Side-chain choices in a minibinder against Stage 0 sporulation protein A homolog

On Stage 0 sporulation protein A homolog, a helix, a strand and nearby loops present hydrophobic side chains among charges and exposed backbone. The chemical problem is to cover this mixed surface with two helices of an 87-residue minibinder. All structures and binding outcomes here are computed predictions, and none comes from an assay.

Target sequence: MGELKFVVVDDAVFMRTLIKRMIEENINYHVVGEGANGREAIEQAKRNQPDIMTLDITMPEMDGIMAIKEILEVSPATKIIMVSAMGQQAMVIDAIKMGAKDFIVKPFDKTRVQQAIENVINL

Starting binder: STVKEYFEALEEFEKVFEVYDKLVKKGKMTEDDFEKLIEKLVEFKEIVEEHEEEMPDLDEKTKKKFYKRVEKILQKVIRIYLRYQAQ

Structure prediction before any mutation:
């Protein structure tokens, strides 16, 4: 099966909608869940066992970096792509050391999103 | 610690990480090389953070140029890191 399951996590509804649309331009990619903070990311990982999760760094209550270890504990096969704002690139290093596999930086386009997916598909 | 000095530092990091990129692609990266790569990653992070603290009033064009270069360097470093961990 060439189909992949995604969870999109960002505290902004507009950003989740945008990322979902960019992912689903590939007909084989399906966003099966969304989250607005790190705790919801963990819940979605447990529930959906996604192949790939896009995970924003800065979110209220629990940021994305704090959630990485628990996401990978409940869904070990999930590949995490961090979503970073301009100026947060140093924090991406910490996320990668915690187990994230790639990152994208806002503002991004569909080409960058698809490339990040391709970078992590076969890890 | 001028804007020029920060861009020159990024250039030096690019050169260093290119060496590690070649080593890992050839399967010749040692544990000692990886430890040194980690030390360079820490130095790189510190430079990026220092830039954020010292130059808050930079024009948007210069900020964008700086962070795009940081992004490009990070993309390379992450691939080096992951490729080594998979060996």
């Amino acid at each position: 099966m060439g189909e992949l399951k995604f969870v999109v996590v960002d505290d902004a509804v507009f950003m989740r909608t945008l990322i979902k649309r960019m992912i689903e331009e590939n007909i084989n990619y399906h966003v099966v869940g969304e989250g607005a903070n790190g705790r919801e990311a963990i819940e979605q990982a447990k529930r959906n066992q996604p192949d790939i999760m896009t995970l924003d760094i800065t979110m209220p209550e629990m940021d994305g970096i704090m959630a990485i270890k628990e996401i990978l504990e409940v869904s070990p096969a999930t590949k995490i792509i961090m979503v970073s704002a301009m100026g947060q690139q140093a924090m991406v290093i910490d996320a990668i050391k915690m187990g994230a596999k790639d990152f994208i930086v806002k503002p991004f386009d569909k080409t960058r999103v698809q490339q990040a997916i391709e970078n992590v598909i076969n890890l | 610690s001028t804007v020029k000095e920060y861009f020159e530092a990024l250039e030096e990091f690019e050169k260093v990480f290119e060496v590690y990129d070649k080593l890992v692609k050839k399967g010749k990266m040692t544990e000692d090389d990886f430890e040194k790569l980690i030390e360079k990653l820490v130095e790189f992070k510190e430079i990026v953070e220092e830039h954020e603290e010292e130059m808050p009033d930079l024009d948007e064009k210069t900020k964008k140029k700086f962070y795009k270069r940081v992004e490009k360097i990070l993309q390379k470093v992450i691939r080096i890191y992951l490729r080594y961990q998979a060996q």

Of the residues cited, those numbered 86 or higher belong to the target, and the rest to the binder. Each mutant is made from the best design so far, the incumbent, and compared with it. Only mutants that improve on it are carried forward.

F44→L changes a helix 2 phenylalanine that rests against target I93. Should it be adopted, the target is predicted to be held more tightly, and this mutant becomes the incumbent. Leucine still meets I93, while the backbone of binder Y67 gains a hydrogen bond to Q89. The smaller side chain may let the helices settle better.

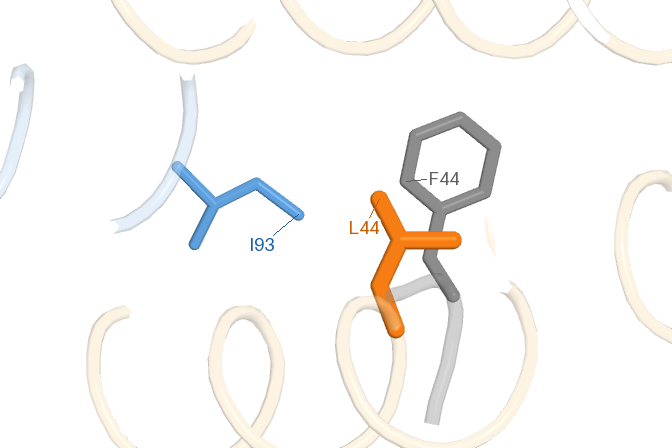
F44→L beside target I93, with the old side chain gray, the new one orange and target residues blue. Here and below, any dashes link polar atoms that lie close in one sampled model; the text goes by what most predictions agree on, which may be fewer bonds.

L41→I alters another helix 2 contact with I93. It would seem that this leaves predicted affinity lower. Isoleucine only grazes I93, perhaps because branching nearer the backbone shortens its reach.

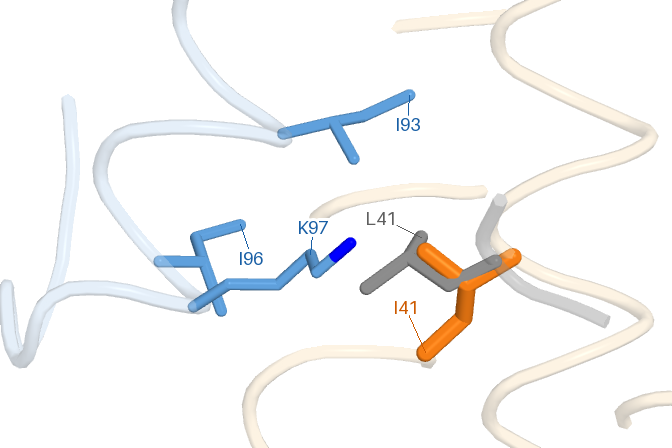
L41→I with target I93, I96 and K97.

E49→D + Q75→R changes a helix 2 glutamate that skims A90 and a helix 3 glutamate amide, Q75, lying against target F103. Set against the incumbent, this mutant is a weaker predicted binder. D49 remains marginal, while R75 gains a salt bridge to D102 and a hydrogen bond to the F103 backbone. Repulsion from nearby target R112 may outweigh these gains, though neither mutation is isolated.

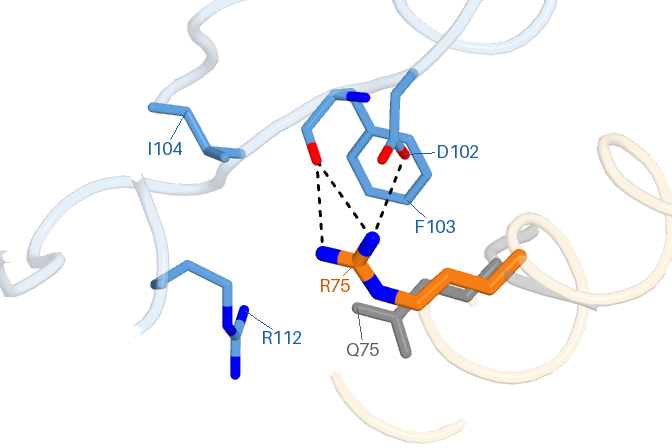
Q75→R with target D102, F103, I104 and R112.

K45→Q replaces a helix 2 lysine that lies across A90 and I93 and forms a salt bridge with target D94. Should it be adopted, the modelled hold will be far weaker. Glutamine hydrogen-bonds to D94 and the A90 backbone, but neutral bonds apparently cannot replace the charge pair.

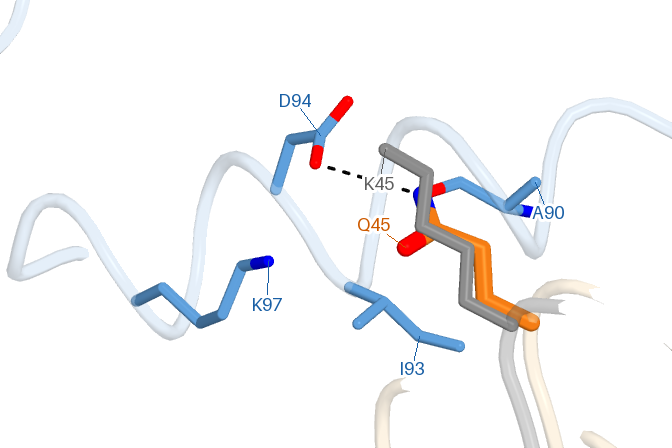
K45→Q with target A90, I93, D94 and K97.

L74→A trims a helix 3 leucine nestled among target Q89, V92, I93 and F103. This appears to leave computed affinity far lower. Alanine reaches only F103, probably leaving a hollow in the middle of the interface.

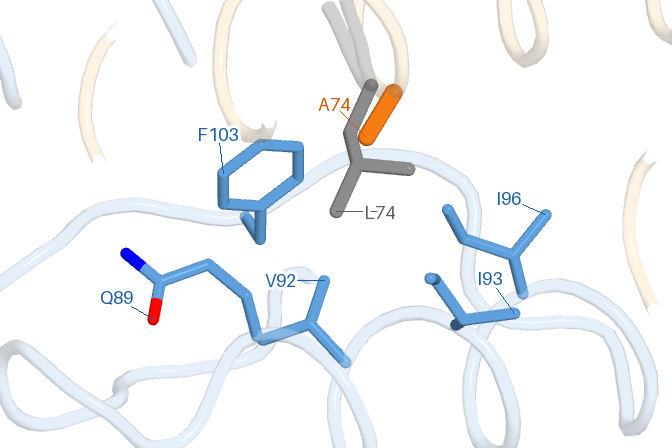
L74→A with target Q89, V92, I93, I96 and F103.

Y67→H exchanges the helix 3 ring that covers target M86, G87 and Q89. Beside the incumbent, the mutant is predicted to bind more weakly. Histidine keeps the same partners and the backbone hydrogen bond, so the contacts do not explain the loss.

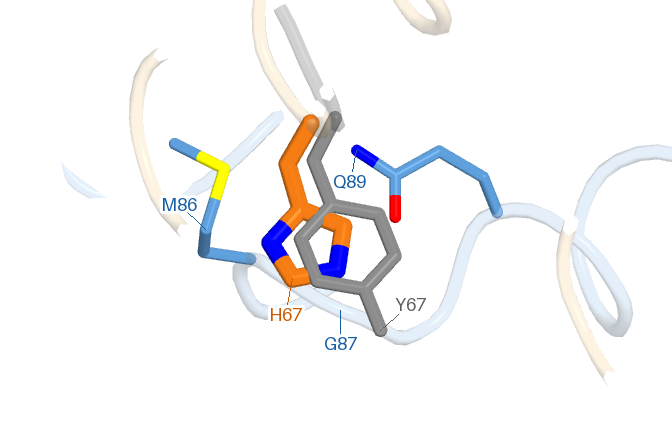
Y67→H with target M86, G87 and Q89.

I78→Q puts an amide where a helix 3 isoleucine meets target I96, K101 and D102. If it is adopted, the target is expected to be held far more weakly. Glutamine still touches I96 and hydrogen-bonds to the backbone of A100 and K101, but these bonds may not repay the cost of stripping water from it.

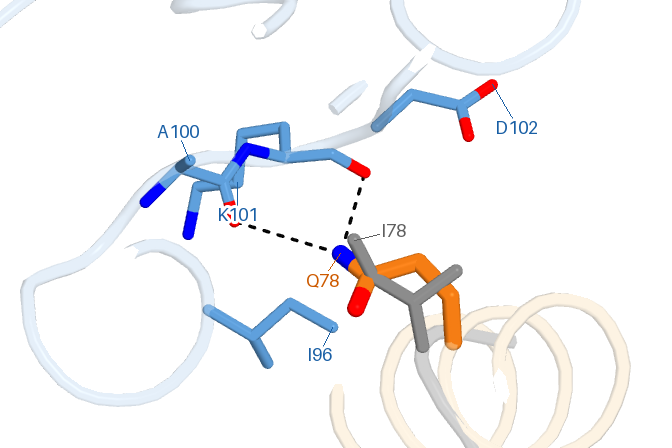
I78→Q with target I96, A100, K101 and D102.

K45→A removes both the charge paired with D94 and the chain spanning A90 and I93. It would seem to leave predicted affinity far lower. Alanine touches only A90, and although contacts elsewhere also shift, the missing salt bridge is again a likely cause.

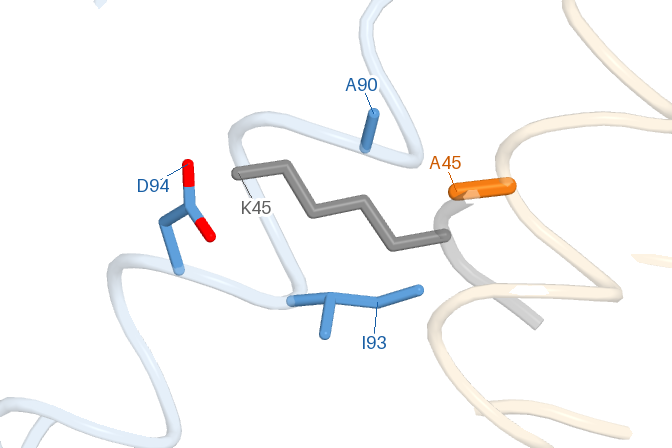
K45→A with target A90, I93 and D94.

Y67→A + Q75→M replaces the ring over M86, G87 and Q89 and the glutamine against F103. Set against the incumbent, this is a far weaker predicted binder. No reliable bound arrangement emerges, so its contacts are unknown. Losing the ring is a plausible cause, but the methionine may contribute.

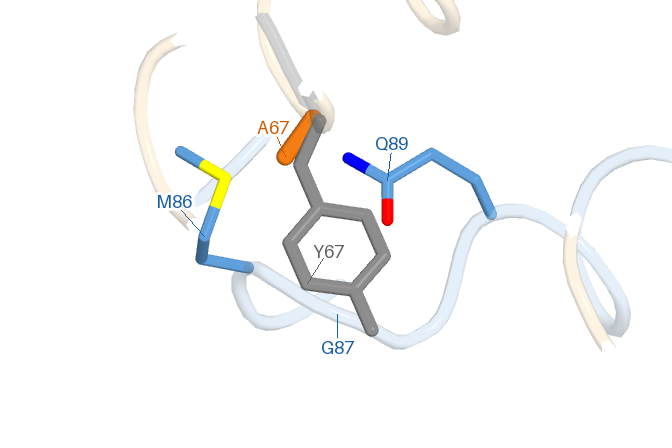
Y67→A, laid onto the earlier design's pose, with target M86, G87 and Q89.

L44→Y returns an aromatic ring to the position where leucine meets I93. Should it be adopted, the predicted hold will be weaker. Tyrosine retains I93, but the Y67 backbone bond to Q89 disappears. With phenylalanine also behind leucine, a ring here seems too bulky.

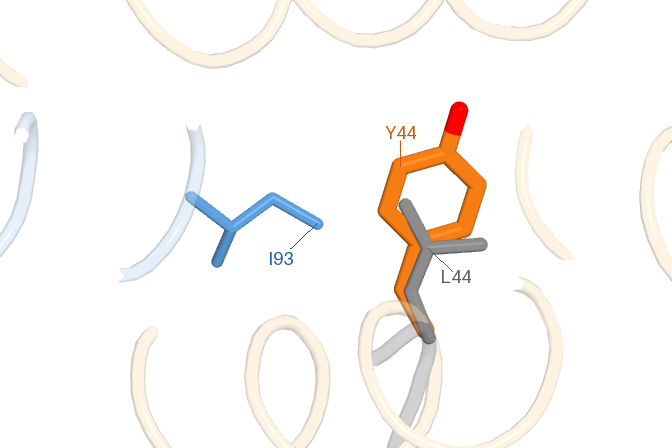
L44→Y with target I93.

L82→N changes a leucine near the end of helix 3 that touches target loop residues K101 and L123. It appears to leave predicted affinity far higher, and the mutant becomes the incumbent. Asparagine keeps L123 and hydrogen-bonds to the K101 backbone, while binder I78 gains contact with F103 and Y81 with I96. The amide probably satisfies a backbone group that leucine could only cover.

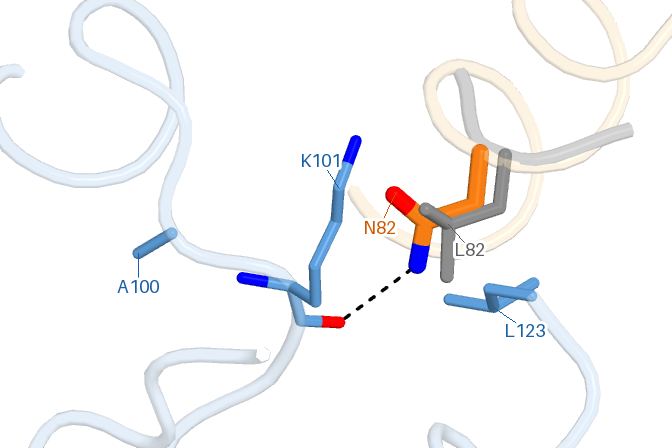
L82→N with target A100, K101 and L123.

L41→F enlarges a leucine that leans on I93. Compared with the new incumbent, the mutant is a far weaker modelled binder. The ring reaches I96 and K97 as well as I93, so the added contact may amount to crowding.

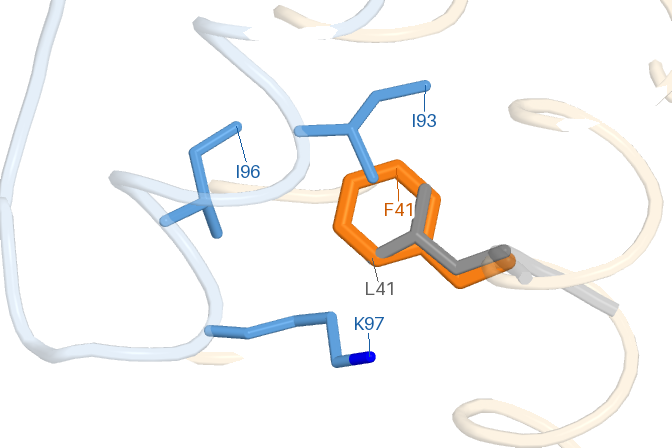
L41→F with target I93, I96 and K97.

K45→Q, now in the presence of N82, replaces the lysine paired with D94. If it is adopted, the target is predicted to be held more weakly. Glutamine again bonds to D94 and the A90 backbone, suggesting that the charge is what it lacks.

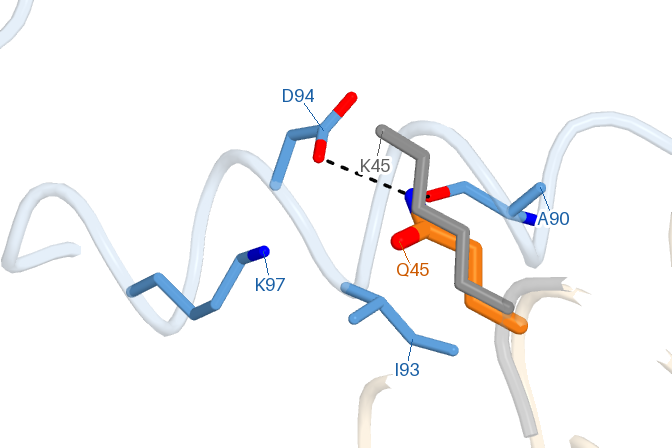
K45→Q with target A90, I93, D94 and K97.

L41→K + N82→P changes a leucine against I93 and the asparagine bonded to K101. The pair would seem to leave computed affinity far lower. Lysine merely brushes I93, I96 and K97, while proline keeps L123 but loses the hydrogen bond. A positive charge near K97 and a helix-breaking proline could each do harm.

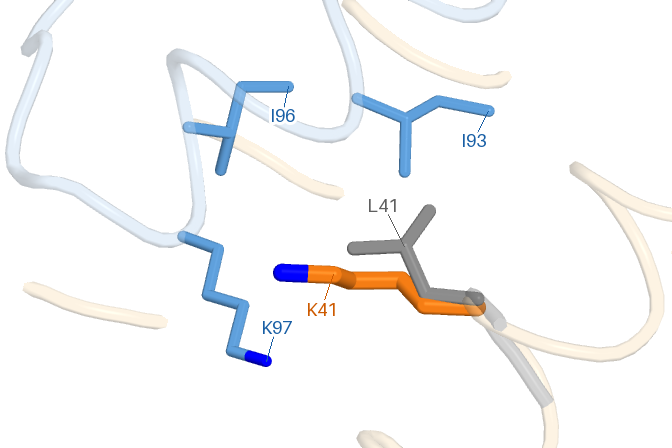
L41→K with target I93, I96 and K97.

V42→E + Y81→I alters a helix 2 valine that scarcely reaches K97 and a helix 3 tyrosine resting on I96. Set against the incumbent, this mutant is a stronger predicted binder and takes its place. E42 forms a salt bridge with target K97, whereas I81 only skims I96. The charge pair is a plausible explanation, but neither mutation is tested alone.

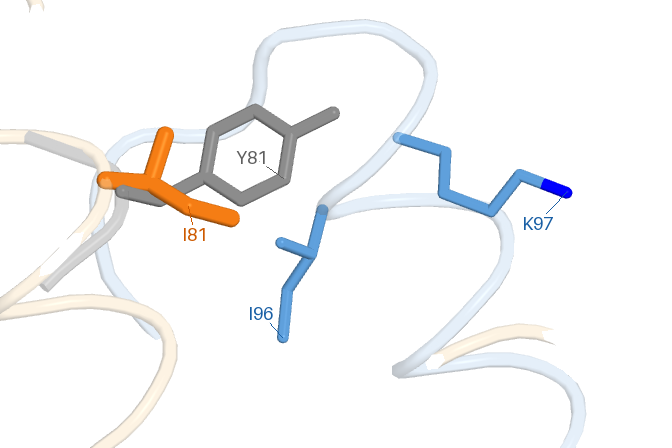
Y81→I with target I96 and K97.

E52→H changes a helix 2 glutamate at the fringe of target G87. Should it be adopted, the predicted hold will be about equally tight, so the incumbent stays. Histidine is just as peripheral, which probably explains the indifference.

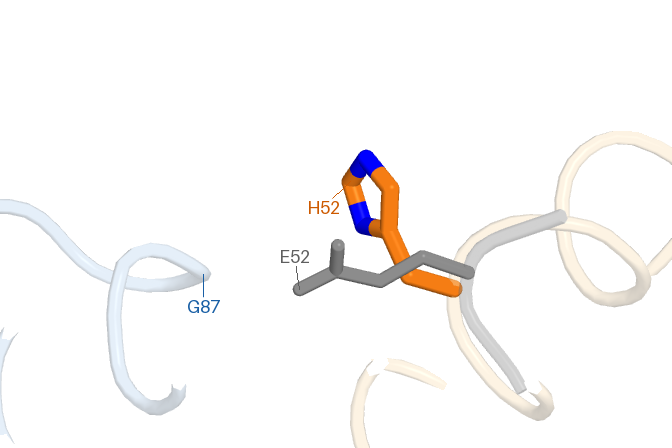
E52→H with target G87.

K45→A, now with E42 present, shortens the lysine contacting A90, I93 and D94. This appears to leave modelled affinity lower. Alanine retains only I93, and added contact between E42 and K97 apparently does not make up for the lost D94 bridge.

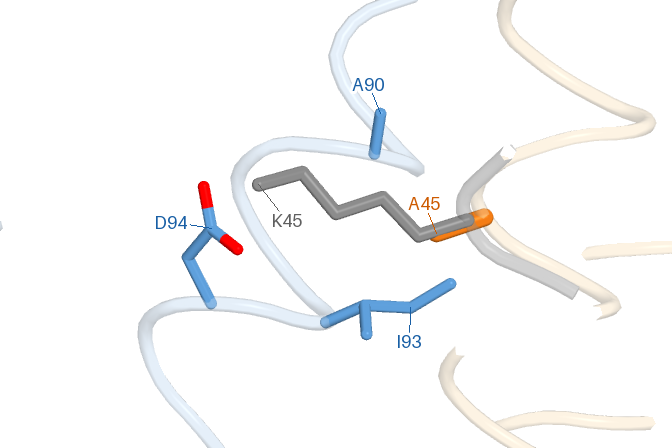
K45→A with target A90, I93 and D94.

K68→E reverses the charge of a helix 3 residue lying against target M86. Beside the incumbent, the mutant is a roughly equivalent predicted binder and is not kept. Glutamate hardly reaches M86, suggesting that this contact contributes little.

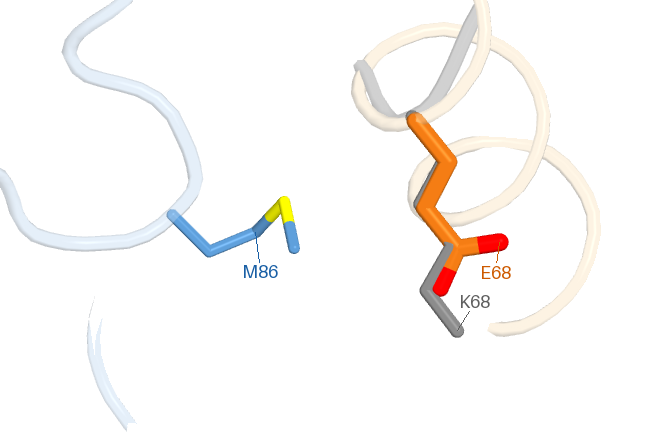
K68→E with target M86.

K45→A + Q75→R changes the lysine paired with D94 and the glutamine against F103. Should both be adopted, the target is expected to be held more weakly. Alanine keeps only I93, while arginine touches F103 and sits near R112 without bridging to D102. The lost charge pair could suffice to explain this, though repulsion may add to it.

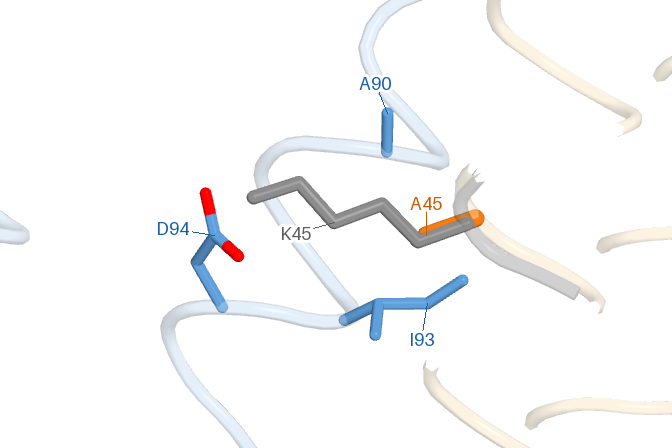
K45→A with target A90, I93 and D94.

The best design overall carries V42→E + F44→L + Y81→I + L82→N. It is predicted to bind far more strongly than the start, and its interface is modelled with confidence.

Final binder: STVKEYFEALEEFEKVFEVYDKLVKKGKMTEDDFEKLIEKLEELKEIVEEHEEEMPDLDEKTKKKFYKRVEKILQKVIRIINRYQAQ

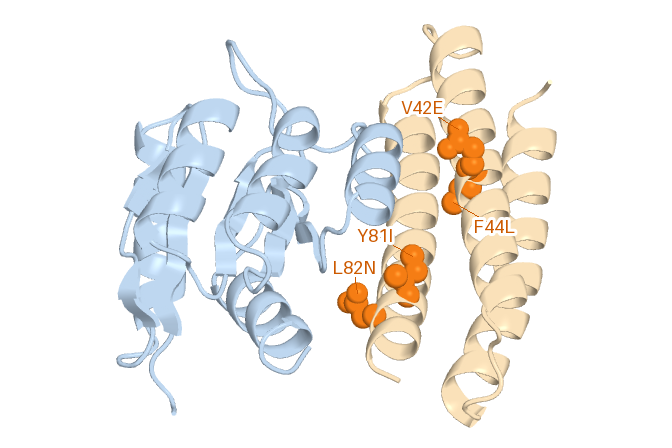
The final complex, with the target pale blue, the binder pale orange and side chains that differ from the start as orange spheres.

For this target, the predictions favor an aliphatic center: binder L41, L44 and L74 around target I93, and I78 against I96 and F103. Around that center they favor tyrosine at 67 over the M86 and G87 loop, lysine at 45 paired with D94, and asparagine at 82 bonded to the K101 backbone. Glutamate at 42, facing K97, is supported only in combination with I81, while positions 52 and 68 tolerate the changes tried.

The predictions disfavor rings at 41 or 44, isoleucine at 41, a neutral residue at 45, histidine at 67, truncation at 74 and an amide at 78. Arginine at 75, near target R112, is suspect but untested alone. An added hydrogen bond appears to help at the rim, at 82, but not where it replaces a salt bridge or a central hydrophobic side chain.